User: The target is the globin domain of the flavohemoprotein from Xylella fastidiosa, and the binder is an antibody Fv. Where do they meet?

Target sequence: SFSPHTITLIKSTVPLLAEHGTTIIEAMYHRLFEDPQIEALFNQANQKNGTQIHALAGAILAYARNIDNPGVLASAIERIAQKHVGYAIHPEHYPHVATALLGAIKKVLGDVATSEVLEAWGEAYWFIANLLKDREA

Starting Fv: VH: EVQLVQSGAEVKKPGSSVKVSCKASGGSFSNRATSWVRQAPGQGLEWMGAIFPKFGAINYAQKFQGRVTITADESTSTAYMELSSLRSEDTAVYYCARQLSFIGGLLYWGQGTLVTVSS VL: NFMLTQPHSVSESPGKTVTISCTRSSGRVYYYYYQWYQQRPGSAPTTVIYEDNKRPSGVPDRFSGSIDSSSNSASLTISGLKTEDEADYYCQSDSSNLNPLVFGGGTKLTVL

Structure prediction before any mutation:
Amino acid sequence: SFSPHTITLIKSTVPLLAEHGTTIIEAMYHRLFEDPQIEALFNQANQKNGTQIHALAGAILAYARNIDNPGVLASAIERIAQKHVGYAIHPEHYPHVATALLGAIKKVLGDVATSEVLEAWGEAYWFIANLLKDREA
Amino acid sequence: EVQLVQSGAEVKKPGSSVKVSCKASGGSFSNRATSWVRQAPGQGLEWMGAIFPKFGAINYAQKFQGRVTITADESTSTAYMELSSLRSEDTAVYYCARQLSFIGGLLYWGQGTLVTVSS
Amino acid sequence: NFMLTQPHSVSESPGKTVTISCTRSSGRVYYYYYQWYQQRPGSAPTTVIYEDNKRPSGVPDRFSGSIDSSSNSASLTISGLKTEDEADYYCQSDSSNLNPLVFGGGTKLTVL
Repeated sequence: SFSPHTITLIKSTVPLLAEHGTTIIEAMYHRLFEDPQIEALFNQANQKNGTQIHALAGAILAYARNIDNPGVLASAIERIAQKHVGYAIHPEHYPHVATALLGAIKKVLGDVATSEVLEAWGEAYWFIANLLKDREA
Repeated sequence: EVQLVQSGAEVKKPGSSVKVSCKASGGSFSNRATSWVRQAPGQGLEWMGAIFPKFGAINYAQKFQGRVTITADESTSTAYMELSSLRSEDTAVYYCARQLSFIGGLLYWGQGTLVTVSS
Repeated sequence: NFMLTQPHSVSESPGKTVTISCTRSSGRVYYYYYQWYQQRPGSAPTTVIYEDNKRPSGVPDRFSGSIDSSSNSASLTISGLKTEDEADYYCQSDSSNLNPLVFGGGTKLTVL
């Protein structure tokens, strides 16, 4: 589980994630799709419809809201895992997703996304990424 | 403040290898990426690759893939760049530089290491 | 991947204002960060602007950075130009591919 400091930082972003989550995911995908190999892994039809963006943004918001609640956290993790498995994203791509997500968070949230906030989200991201890696094994 | 001190200038023959060191003082070494950037005489800046010790992440520019090896020693706060199969075109000043965060640019630069490749 | 295009050279008189452009060839400029490095002859580069418009400690406030979405470019502006500003200036941007940093070709600023 996460330190109280990390929990506090993640929780501080919840109101902005509720307001700007889909914008963050759109920015993340824009950055990711500069790499044609990454783009090939994602289903363009789902993304073009916008349905996948809302589902992922909702899952990330649920994860952030429940970062300190183990029972509910497991359910939020499963929602995110389901979205990533649907894209067939492999562990070799997890660093690319991390930098795209953190870059998008910083760009959309501006000064609120301090280096400490970004480090907290990095920690939260790698927690999920390592769990997904184990499930694929 | 972060300071980056690089090893001294080197003269190398074609076909050999060079290994340049970059010792960081001040600030956290493993929690920041170290990039290597070179500049041939009269030319611009060219990114070669980077290492992020905390995550064990290493990335190389495609041009140098197979010839460059970037490593770090956390106990001495030192990054290394080794370039093999040297050619005269590899004559350049080699810089290490430290990124501010996960994203963004280079905030602190080493003094540079001149590597001359001549027969 | 993408390119960053800068003018090869610019010149301006002391006391005046110069702007150096940095145009991104693909991807929307809004989604990325831009840095500017100053390099005097025989010296290592130093950072004058990071994260689009922020100045490191010790860099005068006459150096500023900006983003223009309509031209898909970043710009470095130097006001109150001094002879000591004569240098090469490089823009740089990031990518989502885990630290592939891209530099512009550089701009030689001459202060007449």

Reply: The site is mostly helical, with charged R31, E34, K106, K107 and E119 alongside nonpolar A100, L102, G103 and L118. All structures and binding changes here are computed predictions, not experimental observations.

Binder residues carry HC for the heavy chain or LC for the light chain, numbered sequentially along each; unprefixed residues are the target's. Each variant is compared with its parent, the best design so far.

User: What happens with LC Y31S, LC Y32F, LC S96E and LC N97Y?

Reply: In CDR-L1, LC Y31 lies against A27 and H30, and LC Y32 against R31 and E34. In CDR-L3, LC S96 hydrogen-bonds to the R31 backbone and touches A100, while LC N97 meets D35 and H96. The predicted effect is strongly negative. No reliable complex emerges, so blame cannot be assigned, though lost aromatic packing or a new acid near E34 could contribute.

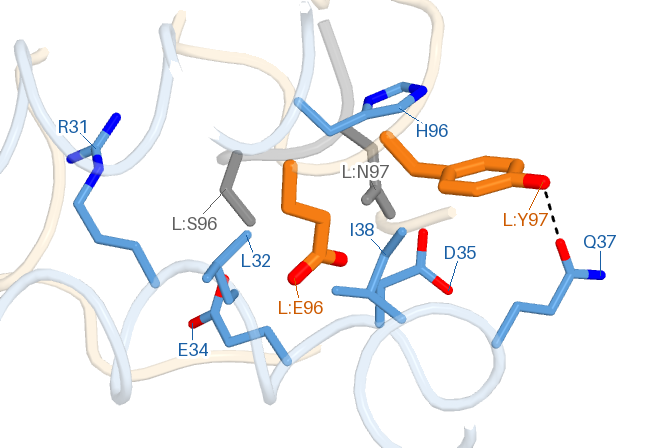
LC N97Y and LC S96E near R31, E34, D35 and H96, with old side chains gray, new ones orange and target residues blue. Each close-up shows one of several predicted models, with close polar atoms joined by dashes; only those that persist from model to model count as bonds in the text.

User: And LC L98F?

Reply: This CDR-L3 leucine only grazes H96. The mutation is predicted to be neutral, so the parent stays. The phenylalanine rests on T99 and hydrogen-bonds to it through its backbone, but HC contacts with E119, G103 and K106 are lost, perhaps cancelling the gain.

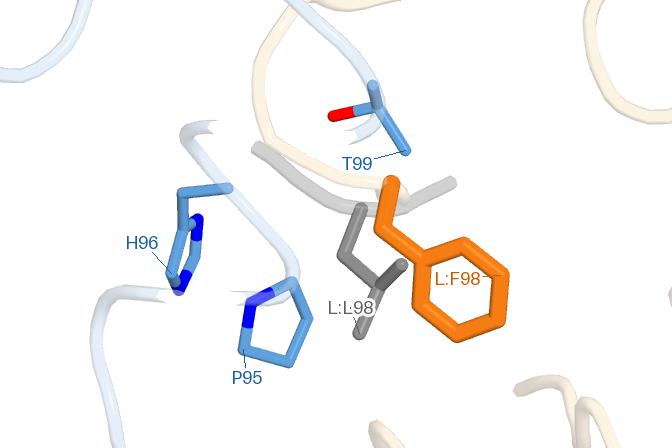
LC L98F beside P95, H96 and T99.

User: What about LC S96I?

Reply: The serine sits against A100 and bonds to the R31 backbone. Predicted affinity decreases. Isoleucine contacts T99 and G103 instead, and HC I103 loses its packing on G103 and K106. A branched side chain without a hydroxyl probably fits this polar spot poorly.

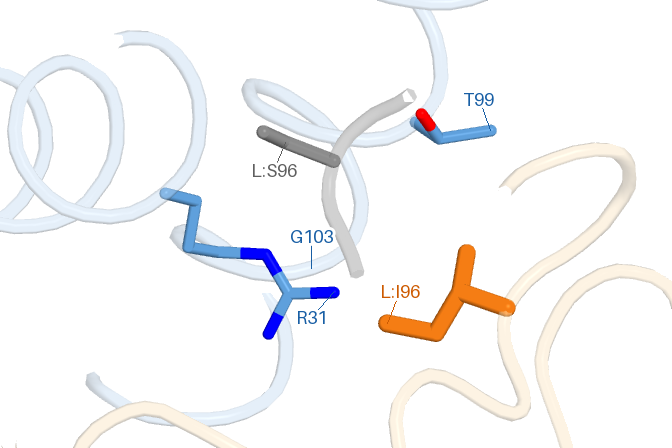
LC S96I near R31, T99 and G103, with the old binder laid onto the new pose.

User: How do HC N31R and HC F55Y fare?

Reply: HC N31 in CDR-H1 hydrogen-bonds to E119, and HC F55 in CDR-H2 leans on W126. Predicted binding is essentially unchanged, and the pair is not kept. Arginine forms a salt bridge with E119, and tyrosine bonds to the E119 and E123 backbones. The cost of removing water from these polar groups may offset their new bonds.

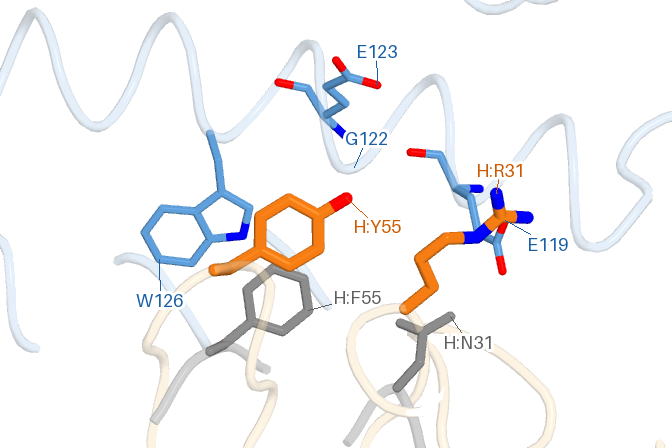
HC F55Y and HC N31R with E119, G122, E123 and W126.

User: What of LC G27H, LC Y32R, LC E51Q and LC D52Q?

Reply: LC G27 brushes H30, and LC Y32 covers R31 and E34. In CDR-L2, LC E51 and LC D52 form salt bridges with K106 and K107, respectively. The variant comes out far behind in the prediction, with no dependable pose. Neutralizing both acids while adding arginine near R31 plausibly spoils the charge match.

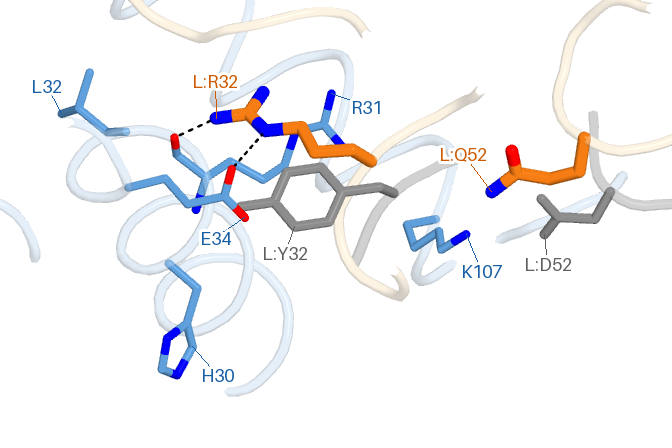
LC Y32R and LC D52Q near R31, E34 and K107.

User: And LC G27Y with LC S96L?

Reply: The glycine scarcely reaches H30, while the serine holds the R31 backbone. These mutations are predicted to impair binding severely, and the new contacts are uncertain. Leucine may share isoleucine's problem at LC position 96, but replacing a flexible glycine could also strain CDR-L1.

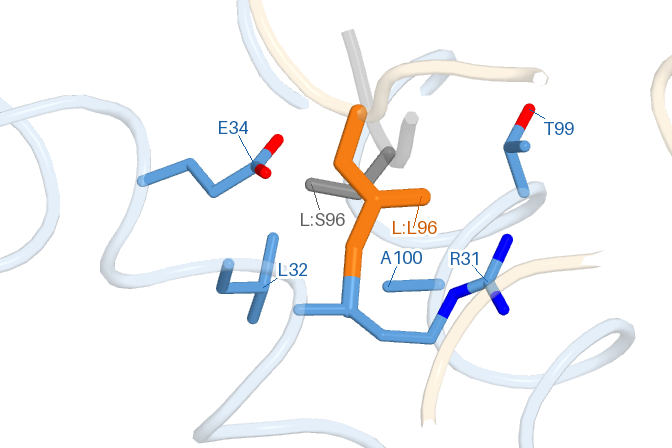
LC S96L among R31, E34, T99 and A100.

User: What do LC D52R and LC S96H do?

Reply: The aspartate pairs with K107, and the serine nestles by R31 and A100. Predicted affinity decreases sharply, leaving no trustworthy arrangement to inspect. Arginine would put a positive charge opposite K107, and histidine may be too bulky for the serine's place.

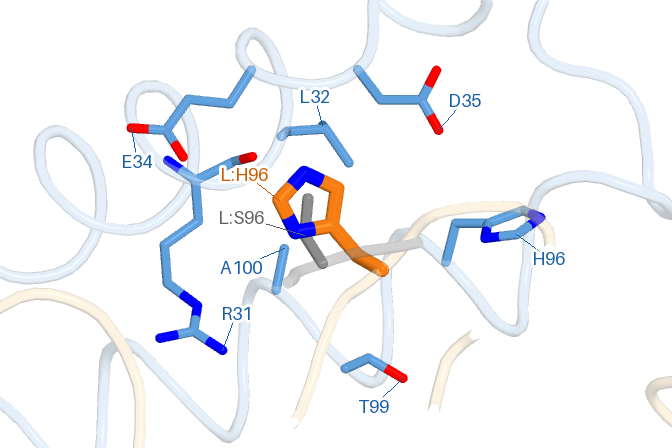
LC S96H near target residues R31, E34, H96 and A100.

User: How about LC Y31N and LC N97S?

Reply: The tyrosine contacts A27 and H30, the asparagine D35 and H96. The pair is predicted to be highly deleterious, and the starting design remains the parent. The Fv cannot be placed confidently. Both side chains shrink, which may remove support from two loops at once.

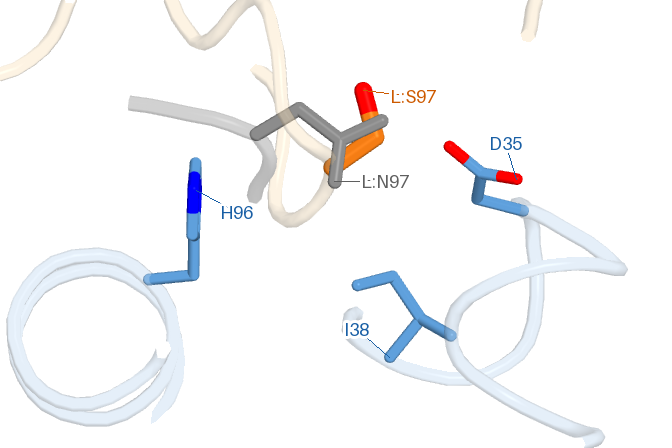
LC N97S beside D35, I38 and H96.

User: And HC F55Y with LC Y33F?

Reply: HC F55 touches W126. LC Y33, in CDR-L1, lies along K106 and K107 and hydrogen-bonds to their backbones. The predicted effect is positive, and this variant becomes the parent. HC Y55 still touches W126, while LC F33 gives up those hydrogen bonds, keeps both lysine contacts and adds G103. A plain ring may sit better against this helix, although neither mutation is tested alone.

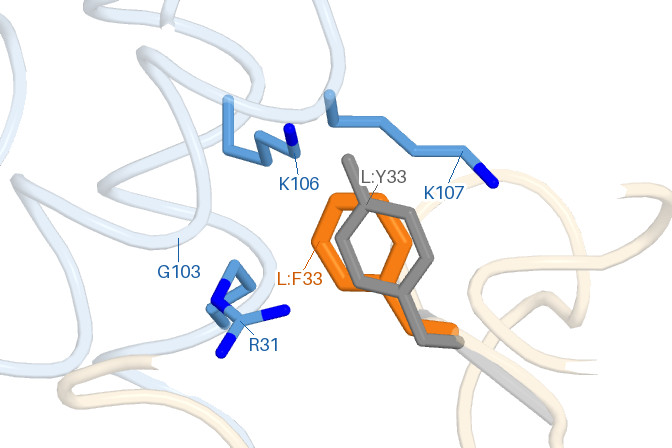
LC Y33F with R31, G103, K106 and K107.

User: What about LC Y32F by itself?

Reply: In this parent, the tyrosine contacts H30, R31 and E34, with a side-chain hydrogen bond to E34 and a backbone one to K107. The mutation is predicted to improve binding and is carried forward. Phenylalanine retains the R31 and E34 packing and the backbone bond, so the hydroxyl apparently costs more than it contributes. This mutation was also in the first variant, showing how a group can hide a useful change.

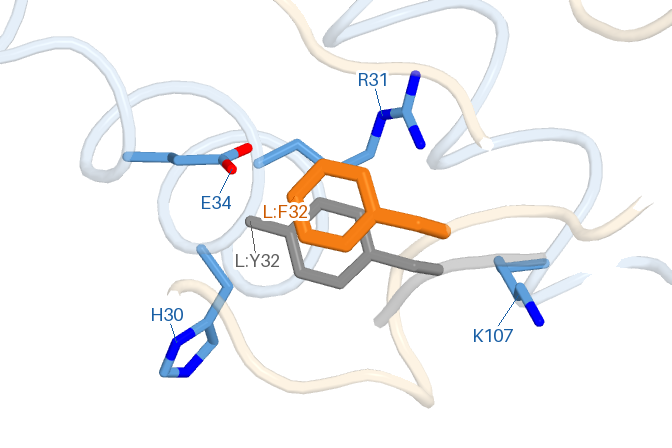
LC Y32F with H30, R31, E34 and K107.

User: What follows from LC F32N, LC F33E, LC E51Q and LC D94Y?

Reply: The two rings cover R31, E34, G103, K106 and K107. LC E51 pairs with K106, and LC D94 in CDR-L3 with R31. The prediction puts this variant far behind, without a credible binding geometry. Removing two rings and two salt bridges together probably strips away too much of the interface.

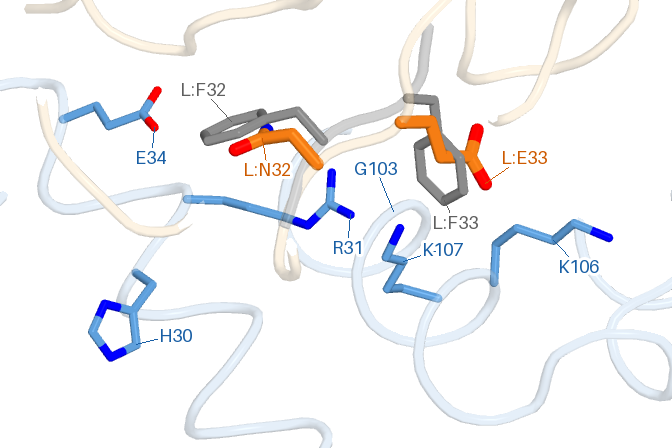
LC F32N and LC F33E near R31, E34, K106 and K107.

User: And HC F102N, HC I103H, LC F33Y and LC D52E?

Reply: In CDR-H3, HC F102 rests on L102 and HC I103 on G103. LC F33 meets G103 and both lysines, and LC D52 pairs with K107. The predicted effect is large and negative, and the pose is unresolved. Possible causes include weaker nonpolar packing, the restored hydroxyl and a longer acid misaligned with K107.

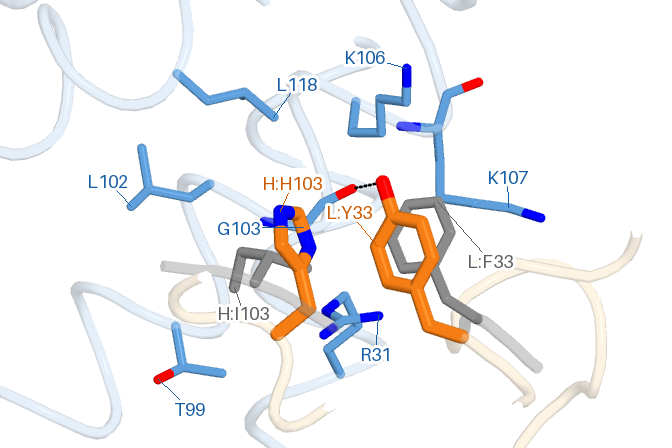
LC F33Y and HC I103H around L102, G103, K106 and K107.

User: What does HC I103L do?

Reply: The isoleucine touches G103. Predicted affinity holds steady, and the parent is retained. Leucine contacts both G103 and K106, suggesting that either aliphatic shape fits here.

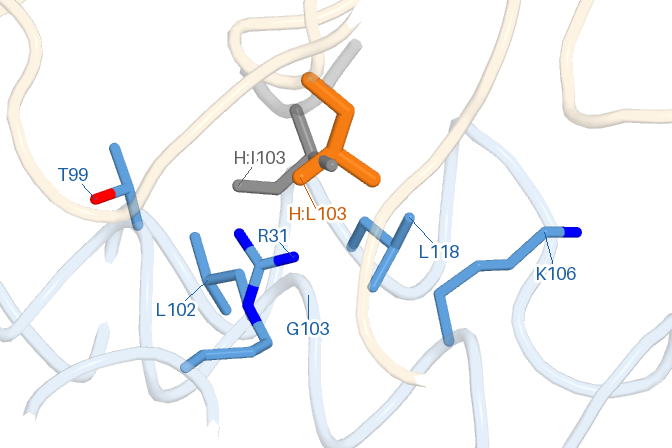
HC I103L near L102, G103, K106 and L118.

User: How about HC N31R, HC F102Q, HC G104P and LC P100A?

Reply: HC N31 bonds to E119 and HC F102 touches L102. HC G104 and LC P100, in the CDR3 loops, make no lasting target contact. The combination is predicted to be beneficial and becomes the parent.

HC R31 forms a salt bridge with E119, and HC Q102 spans L102, L118 and E119. HC P104 grazes T99, while LC A100 stays clear. HC K54 replaces HC R32 as a partner for E119, and HC Y55 leaves W126. Glutamine's wider contacts or proline's stiffening of the loop might help, but no single mutation can be credited.

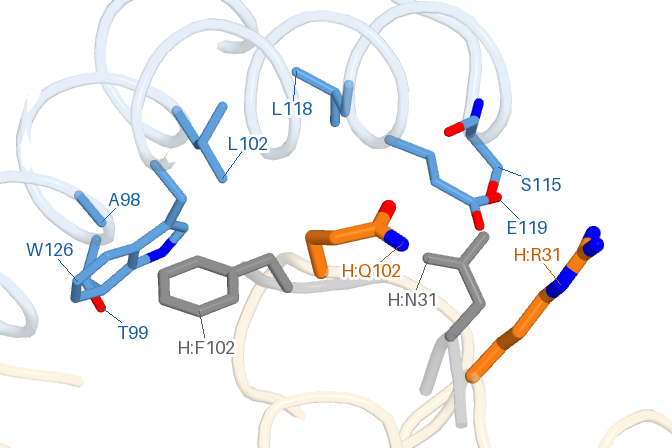
HC F102Q and HC N31R with L102, L118 and E119.

User: And HC R32L?

Reply: This CDR-H1 arginine now only skims S115. The predicted effect is neutral, so the mutation is not adopted. Leucine finds no stable contact. With HC R31 and HC K54 serving E119, this additional charge seems dispensable.

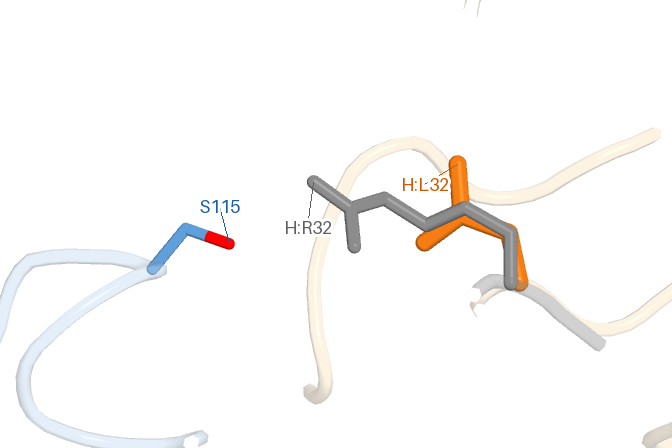
HC R32L beside S115.

User: What about HC S101P, HC Q102Y, LC R28S and LC N99Y?

Reply: HC S101 brushes S115, and HC Q102 contacts L102, L118 and E119. LC R28 in CDR-L1 lies on H30, while LC N99 in CDR-L3 has no steady partner. This set is predicted to impair binding. HC P101 meets S115, HC Y102 shifts to K106, S115 and L118, LC S28 loses H30, and LC Y99 hardly reaches T99. Salt bridges from HC K54 to E119 and LC R24 to E34 also disappear, so a reshaped CDR-H3 may be unsettling the wider fit.

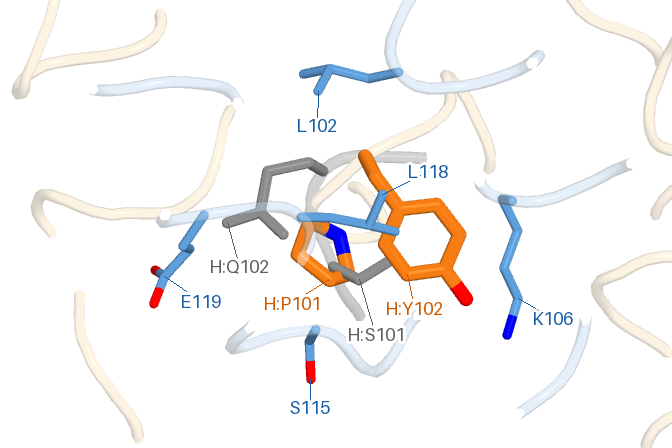
HC Q102Y and HC S101P near K106, S115, L118 and E119.

User: And HC R32Y, LC R28S, LC Y30R and LC N99L?

Reply: HC R32 skims S115, LC R28 touches H30, LC Y30 bonds through its backbone to K107, and LC N99 is unengaged. The variant comes out level in the prediction and is not kept. The H30 contact from LC position 28 goes, and HC Y32 and LC L99 make only glancing contacts. LC R30 preserves the backbone bond, which probably explains why that side chain can vary.

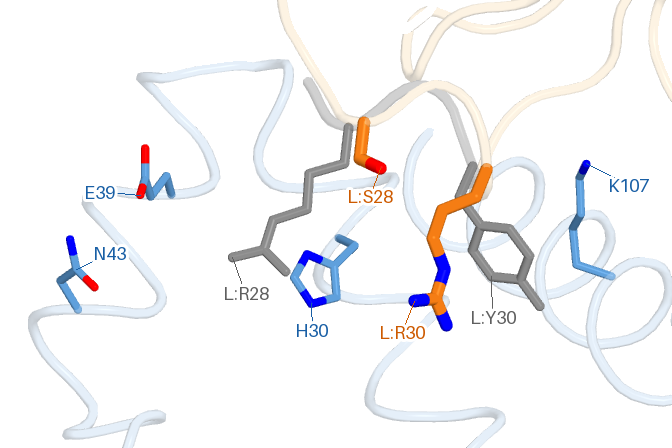
LC Y30R and LC R28S with H30, E39, N43 and K107.

User: What does HC I103L do in the current parent?

Reply: Here the isoleucine lies against K106 and L118. The swap is again predicted to be neutral, and isoleucine stays. Leucine keeps both contacts, consistent with their similar size and nonpolar character.

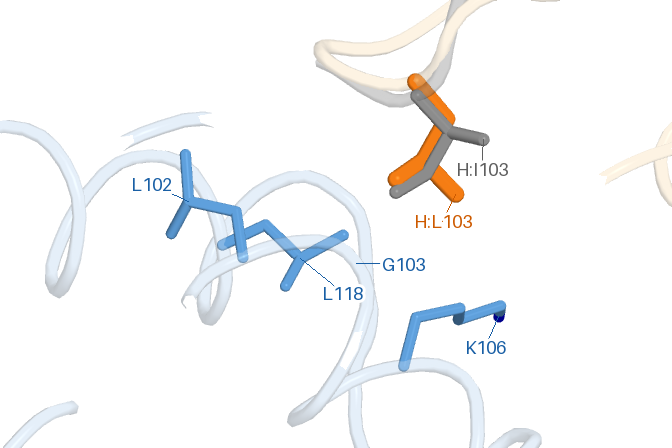
HC I103L with L102, G103, K106 and L118.

User: Which design is best overall?

Reply: It carries HC N31R, HC F55Y, HC F102Q, HC G104P, LC Y32F, LC Y33F and LC P100A. Its predicted binding is far better than the starting design's, and its interface is modelled with confidence.

Final Fv: VH: EVQLVQSGAEVKKPGSSVKVSCKASGGSFSRRATSWVRQAPGQGLEWMGAIFPKYGAINYAQKFQGRVTITADESTSTAYMELSSLRSEDTAVYYCARQLSQIPGLLYWGQGTLVTVSS VL: NFMLTQPHSVSESPGKTVTISCTRSSGRVYYFFYQWYQQRPGSAPTTVIYEDNKRPSGVPDRFSGSIDSSSNSASLTISGLKTEDEADYYCQSDSSNLNALVFGGGTKLTVL

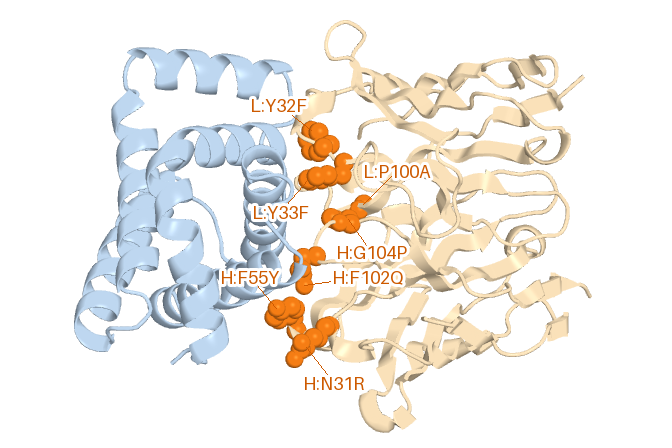
The whole final complex, with the target pale blue, the binder pale orange and side chains that differ from the start as orange spheres.

User: What does this target want from a binder?

Reply: The predictions favor an aromatic CDR-L1, with LC Y31 against A27 and H30, LC F32 against R31 and E34, and LC F33 against G103, K106 and K107. The preference for phenylalanine over tyrosine is clearest at LC position 32.

Around those rings, they favor complementary charges: LC E51, LC D52 and LC D94 facing K106, K107 and R31, LC R24 facing E34, and HC R31 and HC K54 facing E119. Small, polar LC S96 suits the space by R31 and A100. In CDR-H3, HC Q102 and either isoleucine or leucine at HC position 103 cover the surface around L118.

They argue against enlarging LC S96, replacing the rings at LC positions 31 to 33 with polar side chains, or removing the LC acids, although the last two warnings rest on combined mutations. Extra contacts at the rim do not by themselves ensure better predicted binding.